The target was the DNA-entry nuclease from Lactobacillaceae, or possibly one domain of it.

Target sequence: MGRTSTGNTGYLCKANVTNDALRQQQTVNPTGWHQKRVKGTYVVNRGHIIAYSLSKGIAVDGSYNPNLQSGDQDNPKNLFTETTFTNQELQWPYEQKVQKALIANKQVVYQVTPVFKGINTMAAGVHMQAASTDGTLNYNVFLFNVQPNVKFNYLTGRSVIDNAMVVPQAADAPNFKGK

Starting minibinder sequence: MREEDLDKIDSDEELELVVGGKSVPARMRRRIVDGKIVEAMLLDPKNKEEREFWKSILKYLGLELKDDIVVVAKVKR

Predicted starting complex, target first:
């Protein structure tokens, strides 16, 4: 229990909920990684396929180690180039729904798949699915990998400023982590 | 990709496409063409204004919305 079987599917329980205070800096650069700042904001984050807050005890090979107190920080099999907006505004609320279910002692099958067009090195979006075994949590969403004020070349991950790129904010958008 | 090609896909999956405070229902369908997986989404926008919004967003991703269909993934081999 609390392991991954394919690297993008987590069979999660309460034991996998991580203490964010243990989070450390990441060093791995996923494909399409071309970082810069636009309007004071870093444009990309190292996005987790299985979120750090949900990966306590998950070793690099996907097995469960009950002695591992931190989440999965810097495993290249678990990272993709994700825009700051998508990671922090779009993906985070869905990860929070899973975390809350696990804290309530539910078991969740959770699958996250970065989706690439053709030979592109940067994902067009992330497909996120979660189902609790008791049926009370169930979602299936595709989140677009976009950043306000930025136009990416998804073949390379390089970007330019484009202030015509406007993304409507969610009414209940969470705090921005990457600032 | 033509709509009739989508009818040959073995799997059919309903989902929501999300950007910021906006979402749209869609169906994701897969087809194997010459040993490659082609994934497409059929969007169900509520009206013309929503269709134009999603068309503009997809354009920033280098994607084209035609007849409410967009091809989002093509897996090599």
């Amino acid at each position: 229990m609390g392991r991954t079987s394919t690297g993008n599917t987590g069979y999660l329980c309460k034991a996998n909920v991580t203490n964010d205070a243990l989070r450390q800096q990441q060093t791995v650069n996923p494909t399409g990684w071309h970082q810069k700042r636009v309007k004071g904001t870093y444009v990309v984050n190292r996005g987790h396929i299985i979120a750090y807050s949900l990966s306590k005890g998950i070793a690099v090979d996907g097995s469960y180690n009950p002695n591992l107190q931190s989440g999965d920080q810097d495993n290249p099999k678990n990272l993709f180039t994700e825009t700051t907006f998508t990671n922090q505004e779009l993906q985070w609320p869905y990860e929070q729904k899973v975390q809350k279910a696990l804290i309530a002692n539910k078991q969740v099958v959770y699958q996250v798949t970065p989706v690439f067009k053709g030979i592109n090195t940067m994902a067009a979006g992330v497909h996120m699915q979660a189902a609790s075994t008791d049926g009370t949590l169930n979602y299936n969403v595709f989140l677009f990998n976009v950043q306000p004020n930025v136009k990416f070349n998804y073949l390379t991950g390089r970007s330019v400023i484009d202030n015509a790129m406007v993304v409507p904010q969610a009414a209940d958008a969470p705090n921005f982590k990457g600032k | 990709m033509r709509e009739e090609d989508l009818d040959k896909i073995d799997s059919d999956e309903e989902l929501e496409l999300v950007v910021g405070g906006k979402s749209v229902p869609a169906r994701m369908r897969r087809r194997i063409v010459d040993g490659k997986i082609v994934e497409a989404m059929l969007l169900d926008p509520k009206n013309k204004e929503e269709r134009e919004f999603w068309k503009s967003i997809l354009k920033y991703l280098g994607l084209e919305l035609k007849d409410d269909i967009v091809v989002v993934a093509k897996v090599k081999r």

All structures and outcomes described here were computed, and no affinity was measured.

In the first trial, the binder's Glu13 was mutated to Lys and Gly20 to Glu, which, per the model, sharply lowered affinity. No reliable complex was obtained, and the starting design remained the parent. Glu13, in the first strand, had hydrogen-bonded to target Asn140, while Gly20, in the following loop, lay close to target Phe85, Leu90 and the stretch from Val167 to Ala170. Charge reversal at one site or crowding at the other could have been responsible.

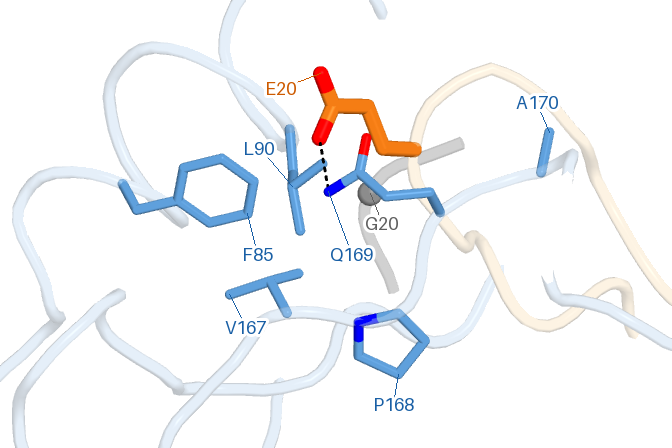
Binder Gly20 to Glu near target Phe85, Leu90 and Val167 to Ala170, with the old residue in gray, the new in orange and the target's residues in blue. Dashes in these pictures mark polar contacts in a single prediction; the description keeps to bonds found in a majority of the models.

For Glu16 to Arg, the prediction was that binding stayed flat, and the parent was kept. This first-strand residue hydrogen-bonded to target Asn140 and Phe142 through backbone atoms alone, and Arg did the same. Such pairing depends little on the side chain, which probably explained why a charge reversal was tolerated.

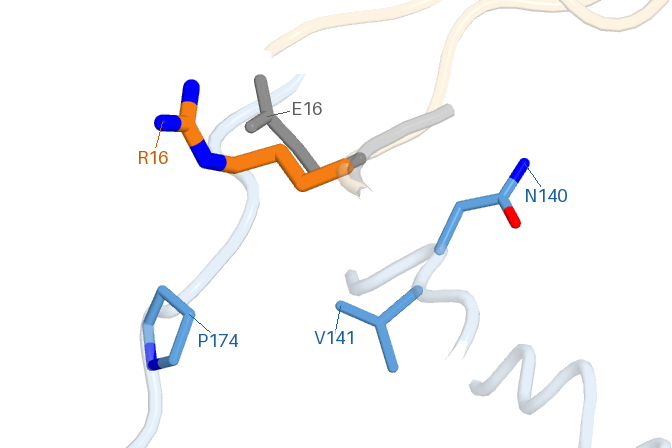
Binder Glu16 to Arg, with target Asn140, Val141 and Pro174.

With Glu13 to Tyr and Leu61 to Glu installed, the design was predicted to be a far inferior binder. It had no dependable pose and was discarded. Leu61, in the second helix, had nestled against target Phe144, Val146 and Tyr154, where a carboxylate would be costly to bury. The hydrogen bond from Glu13 to target Asn140 was also at stake, so neither mutation could be blamed alone.

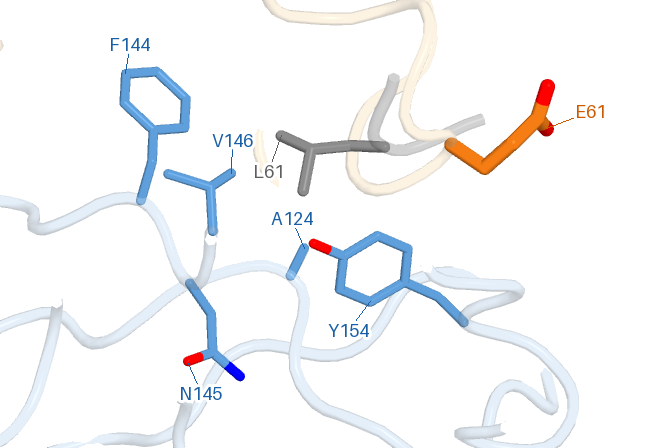
Binder Leu61 to Glu, with target Ala124, Phe144, Asn145, Val146 and Tyr154.

Following Leu17 to Ser and Leu61 to His, computed affinity turned out much lower, and the variant, which could not be placed with confidence, was dropped. Leu17 had rested on target Phe142 and Phe144 from the first strand, and Leu61 had reached Phe144 from the helix. Polar replacements presumably stripped hydrophobic cover from this aromatic patch on both sides.

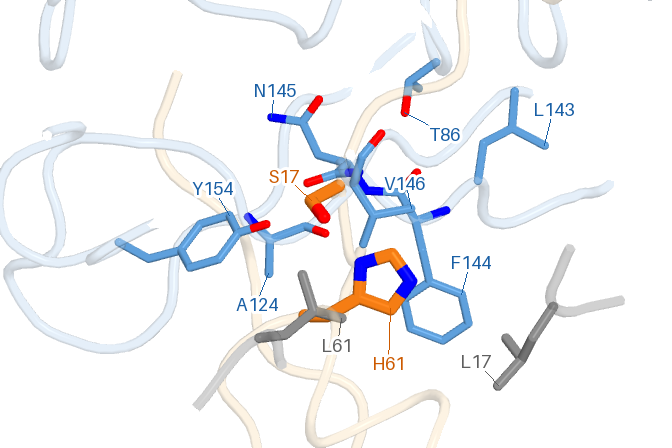
Binder Leu61 to His and Leu17 to Ser, laid onto the parent's pose, with target Thr86, Ala124, Leu143 to Val146 and Tyr154.

According to the model, Met41 to Phe probably raised affinity, and this variant became the parent. Both side chains reached from the third strand to target Phe142, and the binder's Val72 now also touched target Lys117. A rigid aromatic ring may have fitted against Phe142 better than the flexible methionine had.

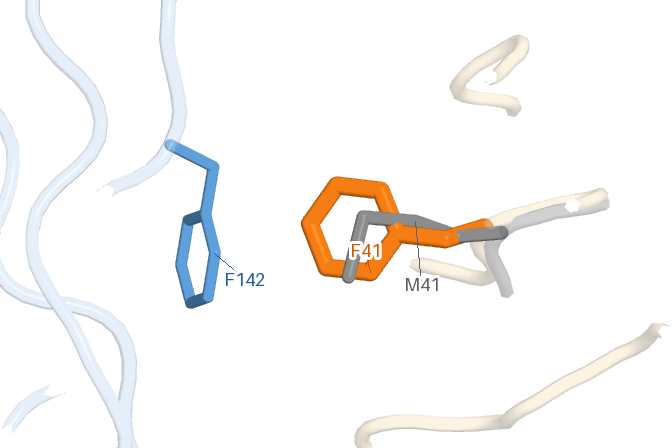
Binder Met41 to Phe, with target Phe142.

The call for Leu15 to Phe was that predicted binding fell steeply, so it was not retained. The first-strand leucine had leaned on target Asn140, and the ring reached Phe142 as well. However, binder Met28 lost its contact with target His127, and binder Val72 lost its contact with Lys117. The extra bulk seemed to have disturbed the fit of the surrounding interface.

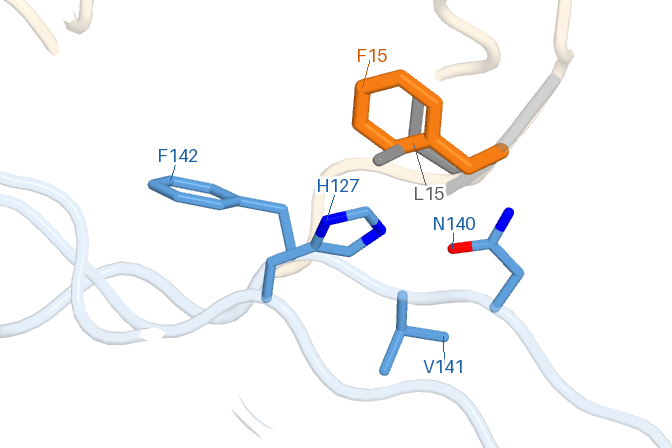
Binder Leu15 to Phe, with target His127, Asn140, Val141 and Phe142.

Carrying Glu39 to Asp and Leu63 to Asp, the next design was expected to be a much poorer binder. No credible complex emerged, and the parent stood. Glu39, in the third strand, had only grazed target Val115, whereas Leu63, in the loop after the second helix, had lain against target Lys117. Aspartate might seem a natural partner for lysine, but the leucine was probably supplying nonpolar contact that it could not replace. The pairing left this inference untested.

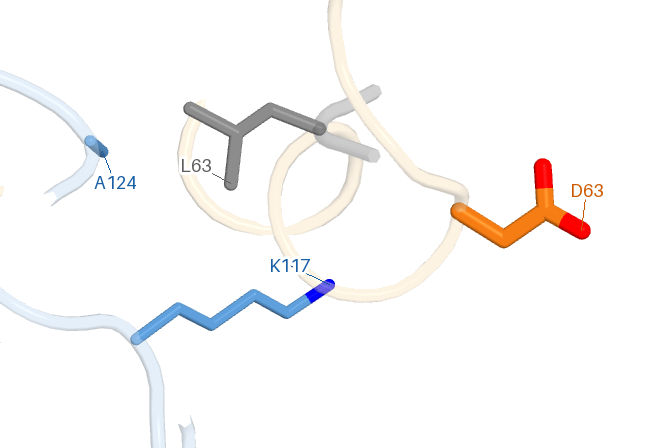
Binder Leu63 to Asp, laid onto the parent's pose, with target Lys117 and Ala124.

After Val18 to Ile and Tyr60 to Arg, predicted affinity came out higher, and both mutations passed into the new parent. In the first strand, Ile18 kept valine's backbone hydrogen bonds to target Phe142 and Phe144 and its contacts with Val141 and Leu143, while its additional carbon brought Tyr94 within reach. In the second helix, Tyr60 had lain against target Lys151 and Met165, whereas Arg60 formed a salt bridge with Asp162 and touched Ala164 and Met165. Binder Ile57 also met Met165. Fuller hydrophobic packing and a complementary charge were both plausible gains, but their shares could not be separated.

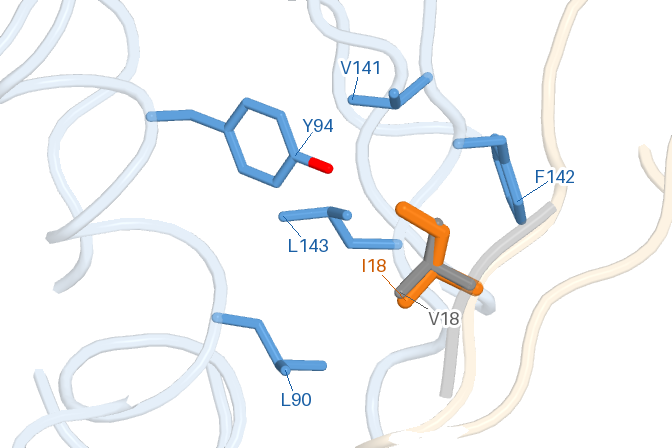
Binder Val18 to Ile, with target Leu90, Tyr94, Val141, Phe142 and Leu143.

Per the model, Val19 to Phe probably did not alter affinity, and valine was kept. In the current parent, this first-strand residue touched target Phe144 and Val146, and the ring added Val167 and Pro168. Meanwhile, binder Phe53 parted from Pro168 and binder Ile57 from target Met165, suggesting that the ring largely traded its neighbours' contacts for its own.

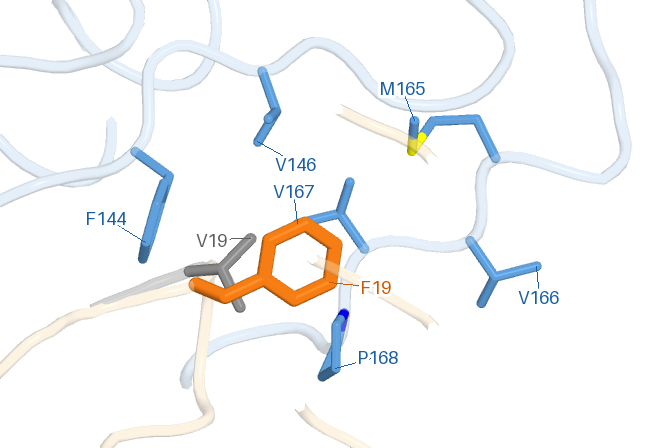
Binder Val19 to Phe, with target Phe144, Val146 and Met165 to Pro168.

For Glu16 to Ala together with Glu39 to Gln, the forecast was that binding stayed level, and neither was carried forward. Ala16 preserved the backbone pairing with target Asn140 and Phe142 and picked up a contact with Phe176. Gln39, like the glutamate, merely brushed target Val115. Neither acidic side chain appeared to be needed.

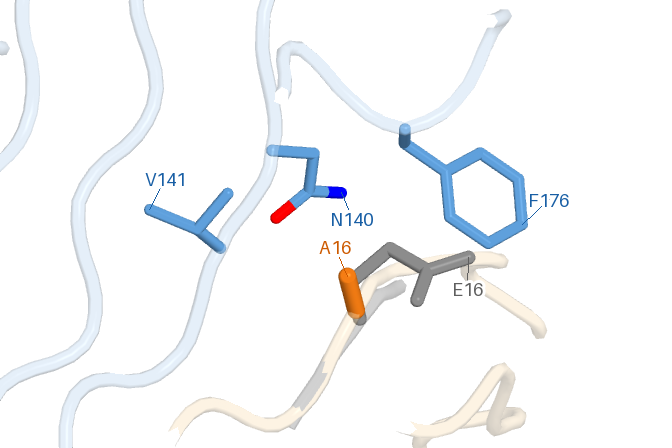
Binder Glu16 to Ala, with target Asn140, Val141 and Phe176.

With Ala73 to Leu in place, the design was modelled as an inferior binder and was set aside. The alanine, in the fourth strand, had sat at the fringe of target Val115, Phe116 and Lys117. Leu73 made a backbone hydrogen bond with target Gly118, and binder Met1 and Leu6 gained contacts around target Gln129, but binder Met28 left target His127. These shifts suggested a rearrangement, although they did not clearly explain the decline.

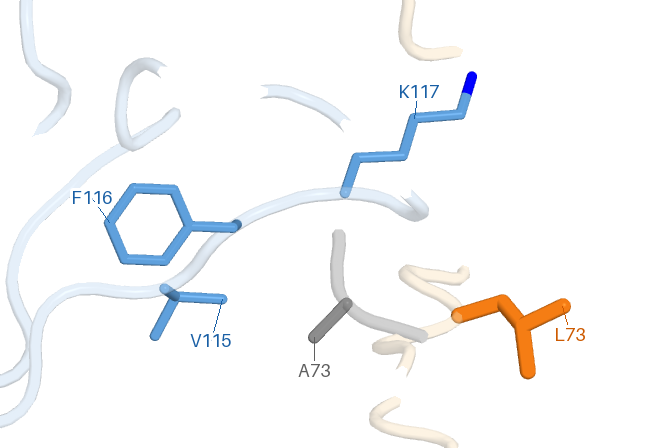
Binder Ala73 to Leu, with target Val115, Phe116 and Lys117.

Affinity following Glu13 to Ala and Leu61 to Ala was computed to be far lower. The pose became uncertain, and the parent was unchanged. The truncations removed the side chain that by now hydrogen-bonded to target Gln129 and Asn140, along with the one that covered Phe144, Val146 and Tyr154. Since alanine adds neither bulk nor charge, the result suggested that at least one of the original side chains was actively supporting the complex.

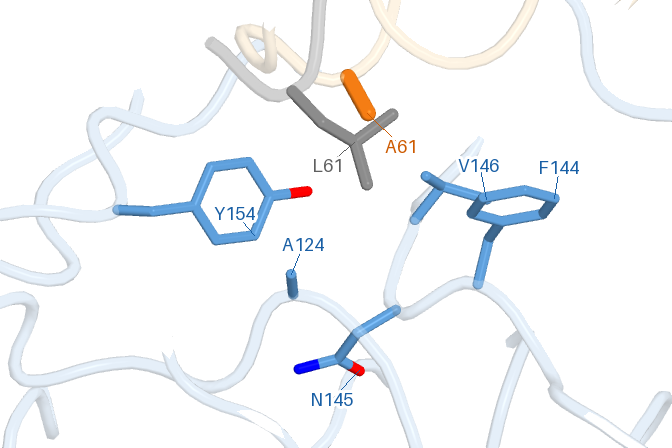
Binder Leu61 to Ala, with target Ala124, Phe144, Asn145, Val146 and Tyr154.

By the model's estimate, Leu63 to Ile probably lowered affinity, and it was not adopted. Leucine had been well seated against target Lys117, whereas isoleucine only skimmed Lys117, Ala124 and Phe144. The two are equal in size and similarly hydrophobic, so branching closer to the backbone likely gave the wrong shape for this loop position.

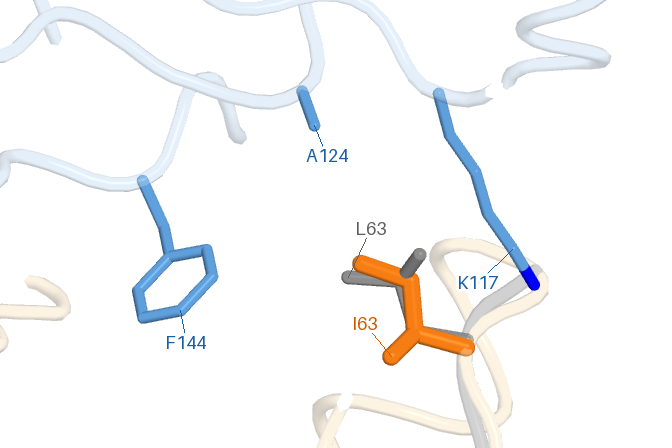
Binder Leu63 to Ile, with target Lys117, Ala124 and Phe144.

The prediction for Ile18 to Lys was that binding dropped sharply. No trustworthy pose was found, and isoleucine stayed. It had occupied a hydrophobic site formed by target Tyr94, Val141 and Leu143, where a charged amine would probably have lost its water without adequate compensation. Unlike position 16, this part of the paired strand evidently depended on its side chain as well as its backbone.

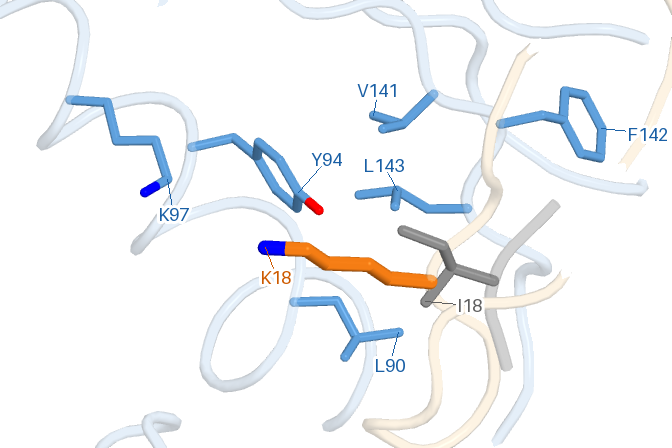
Binder Ile18 to Lys, laid onto the parent's pose, with target Leu90, Tyr94, Lys97, Val141, Phe142 and Leu143.

Once Glu13 to Val and Phe41 to Leu were installed, the design was predicted to be a far weaker binder, and it was rejected. Valine could not make the hydrogen bonds to target Gln129 and Asn140, and only just reached the latter. Leu41 still met target Phe142, but without an aromatic ring, and binder Ile57 lost touch with target Met165. The missing polar bonds were the most visible change, though either mutation may have contributed.

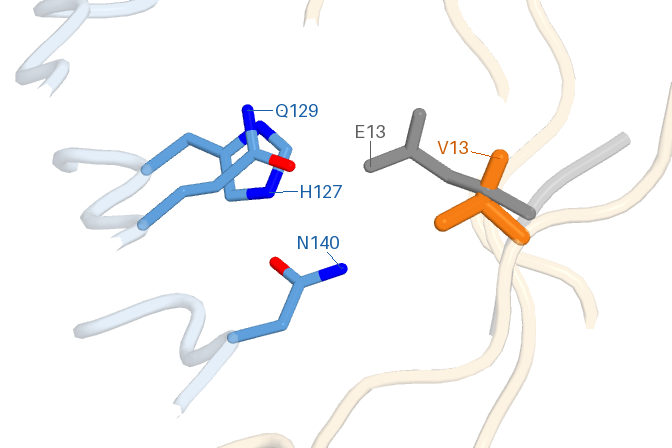
Binder Glu13 to Val, with target His127, Gln129 and Asn140.

Following Lys22 to Phe and Arg60 to Lys, modelled affinity turned out lower, and the parent was retained. In the second strand, Phe22 kept the contact with target Pro168 and added Ala173, Pro174 and Phe176. Lys60 hydrogen-bonded to the backbone of target Ala164 and still touched Met165, but the salt bridge to Asp162 disappeared, as did the contact between binder Ile57 and Met165. Arginine's longer reach may have mattered more than the added surface, although neither mutation was tried alone.

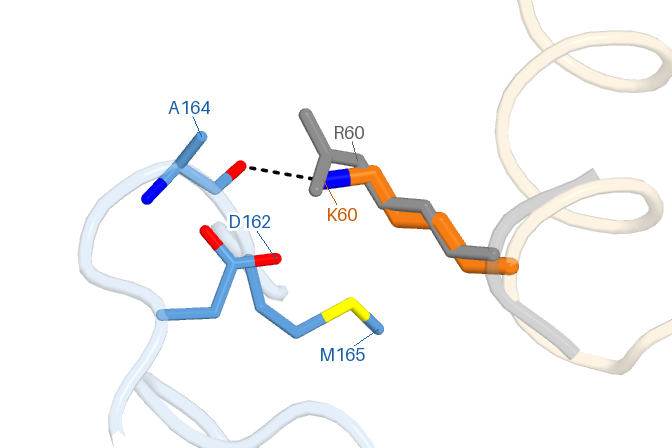
Binder Arg60 to Lys, with target Asp162, Ala164 and Met165.

Per the model, Gly21 to Ala probably left affinity unchanged, and glycine was kept. This loop residue maintained its backbone hydrogen bond with target Pro168, while the new methyl group touched Pro168 and Gln169. There was apparently room for a small side chain, but little to gain from it.

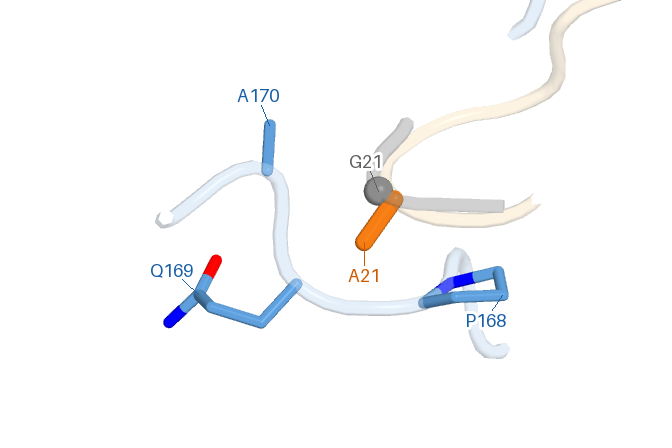
Binder Gly21 to Ala, with target Pro168, Gln169 and Ala170.

The best design overall was the parent established in the eighth trial, carrying Val18 to Ile, Met41 to Phe and Tyr60 to Arg. It had a confidently modelled interface and was predicted to bind far better than the starting design.

Final sequence: MREEDLDKIDSDEELELIVGGKSVPARMRRRIVDGKIVEAFLLDPKNKEEREFWKSILKRLGLELKDDIVVVAKVKR

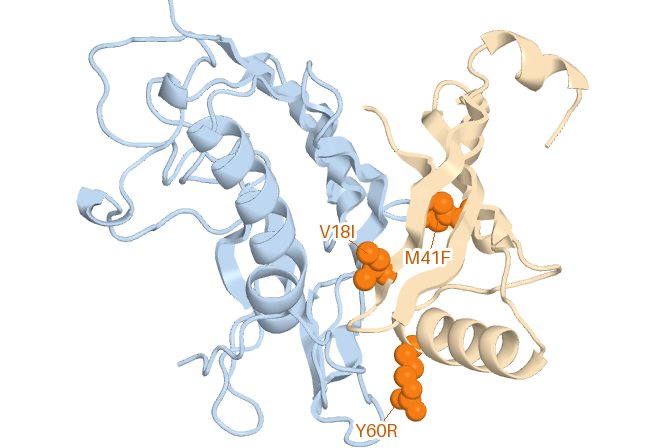
The final complex, with the target in pale blue, the binder in pale orange and the side chains that differ from the start as orange spheres.

Taken together, the predictions favored a binder that paired a strand with target Asn140 to Phe144 through the backbone of positions 16 and 18 and covered the adjoining hydrophobic surface. They favored Ile at 18 against target Tyr94, Val141 and Leu143, Phe at 41 against Phe142, and Leu at 63 against Lys117. Leucines at 17 and 61, around target Phe144, also appeared important, as did Glu13 bonding to Gln129 and Asn140 and Arg60 bridging to Asp162, although these positions were only ever changed alongside another.

Binder positions 16, 19, 21 and 39 accepted some substitutions without predicted benefit. The changes to avoid were Lys at 18, greater bulk at 15 or 73, Ile at 63 and, less certainly, polar or shortened side chains at 17, 61 and 63 or a large residue in place of Gly20. Added contacts alone were a poor guide, and the predictions favored side chains that suited their site while leaving the rest of the interface in place.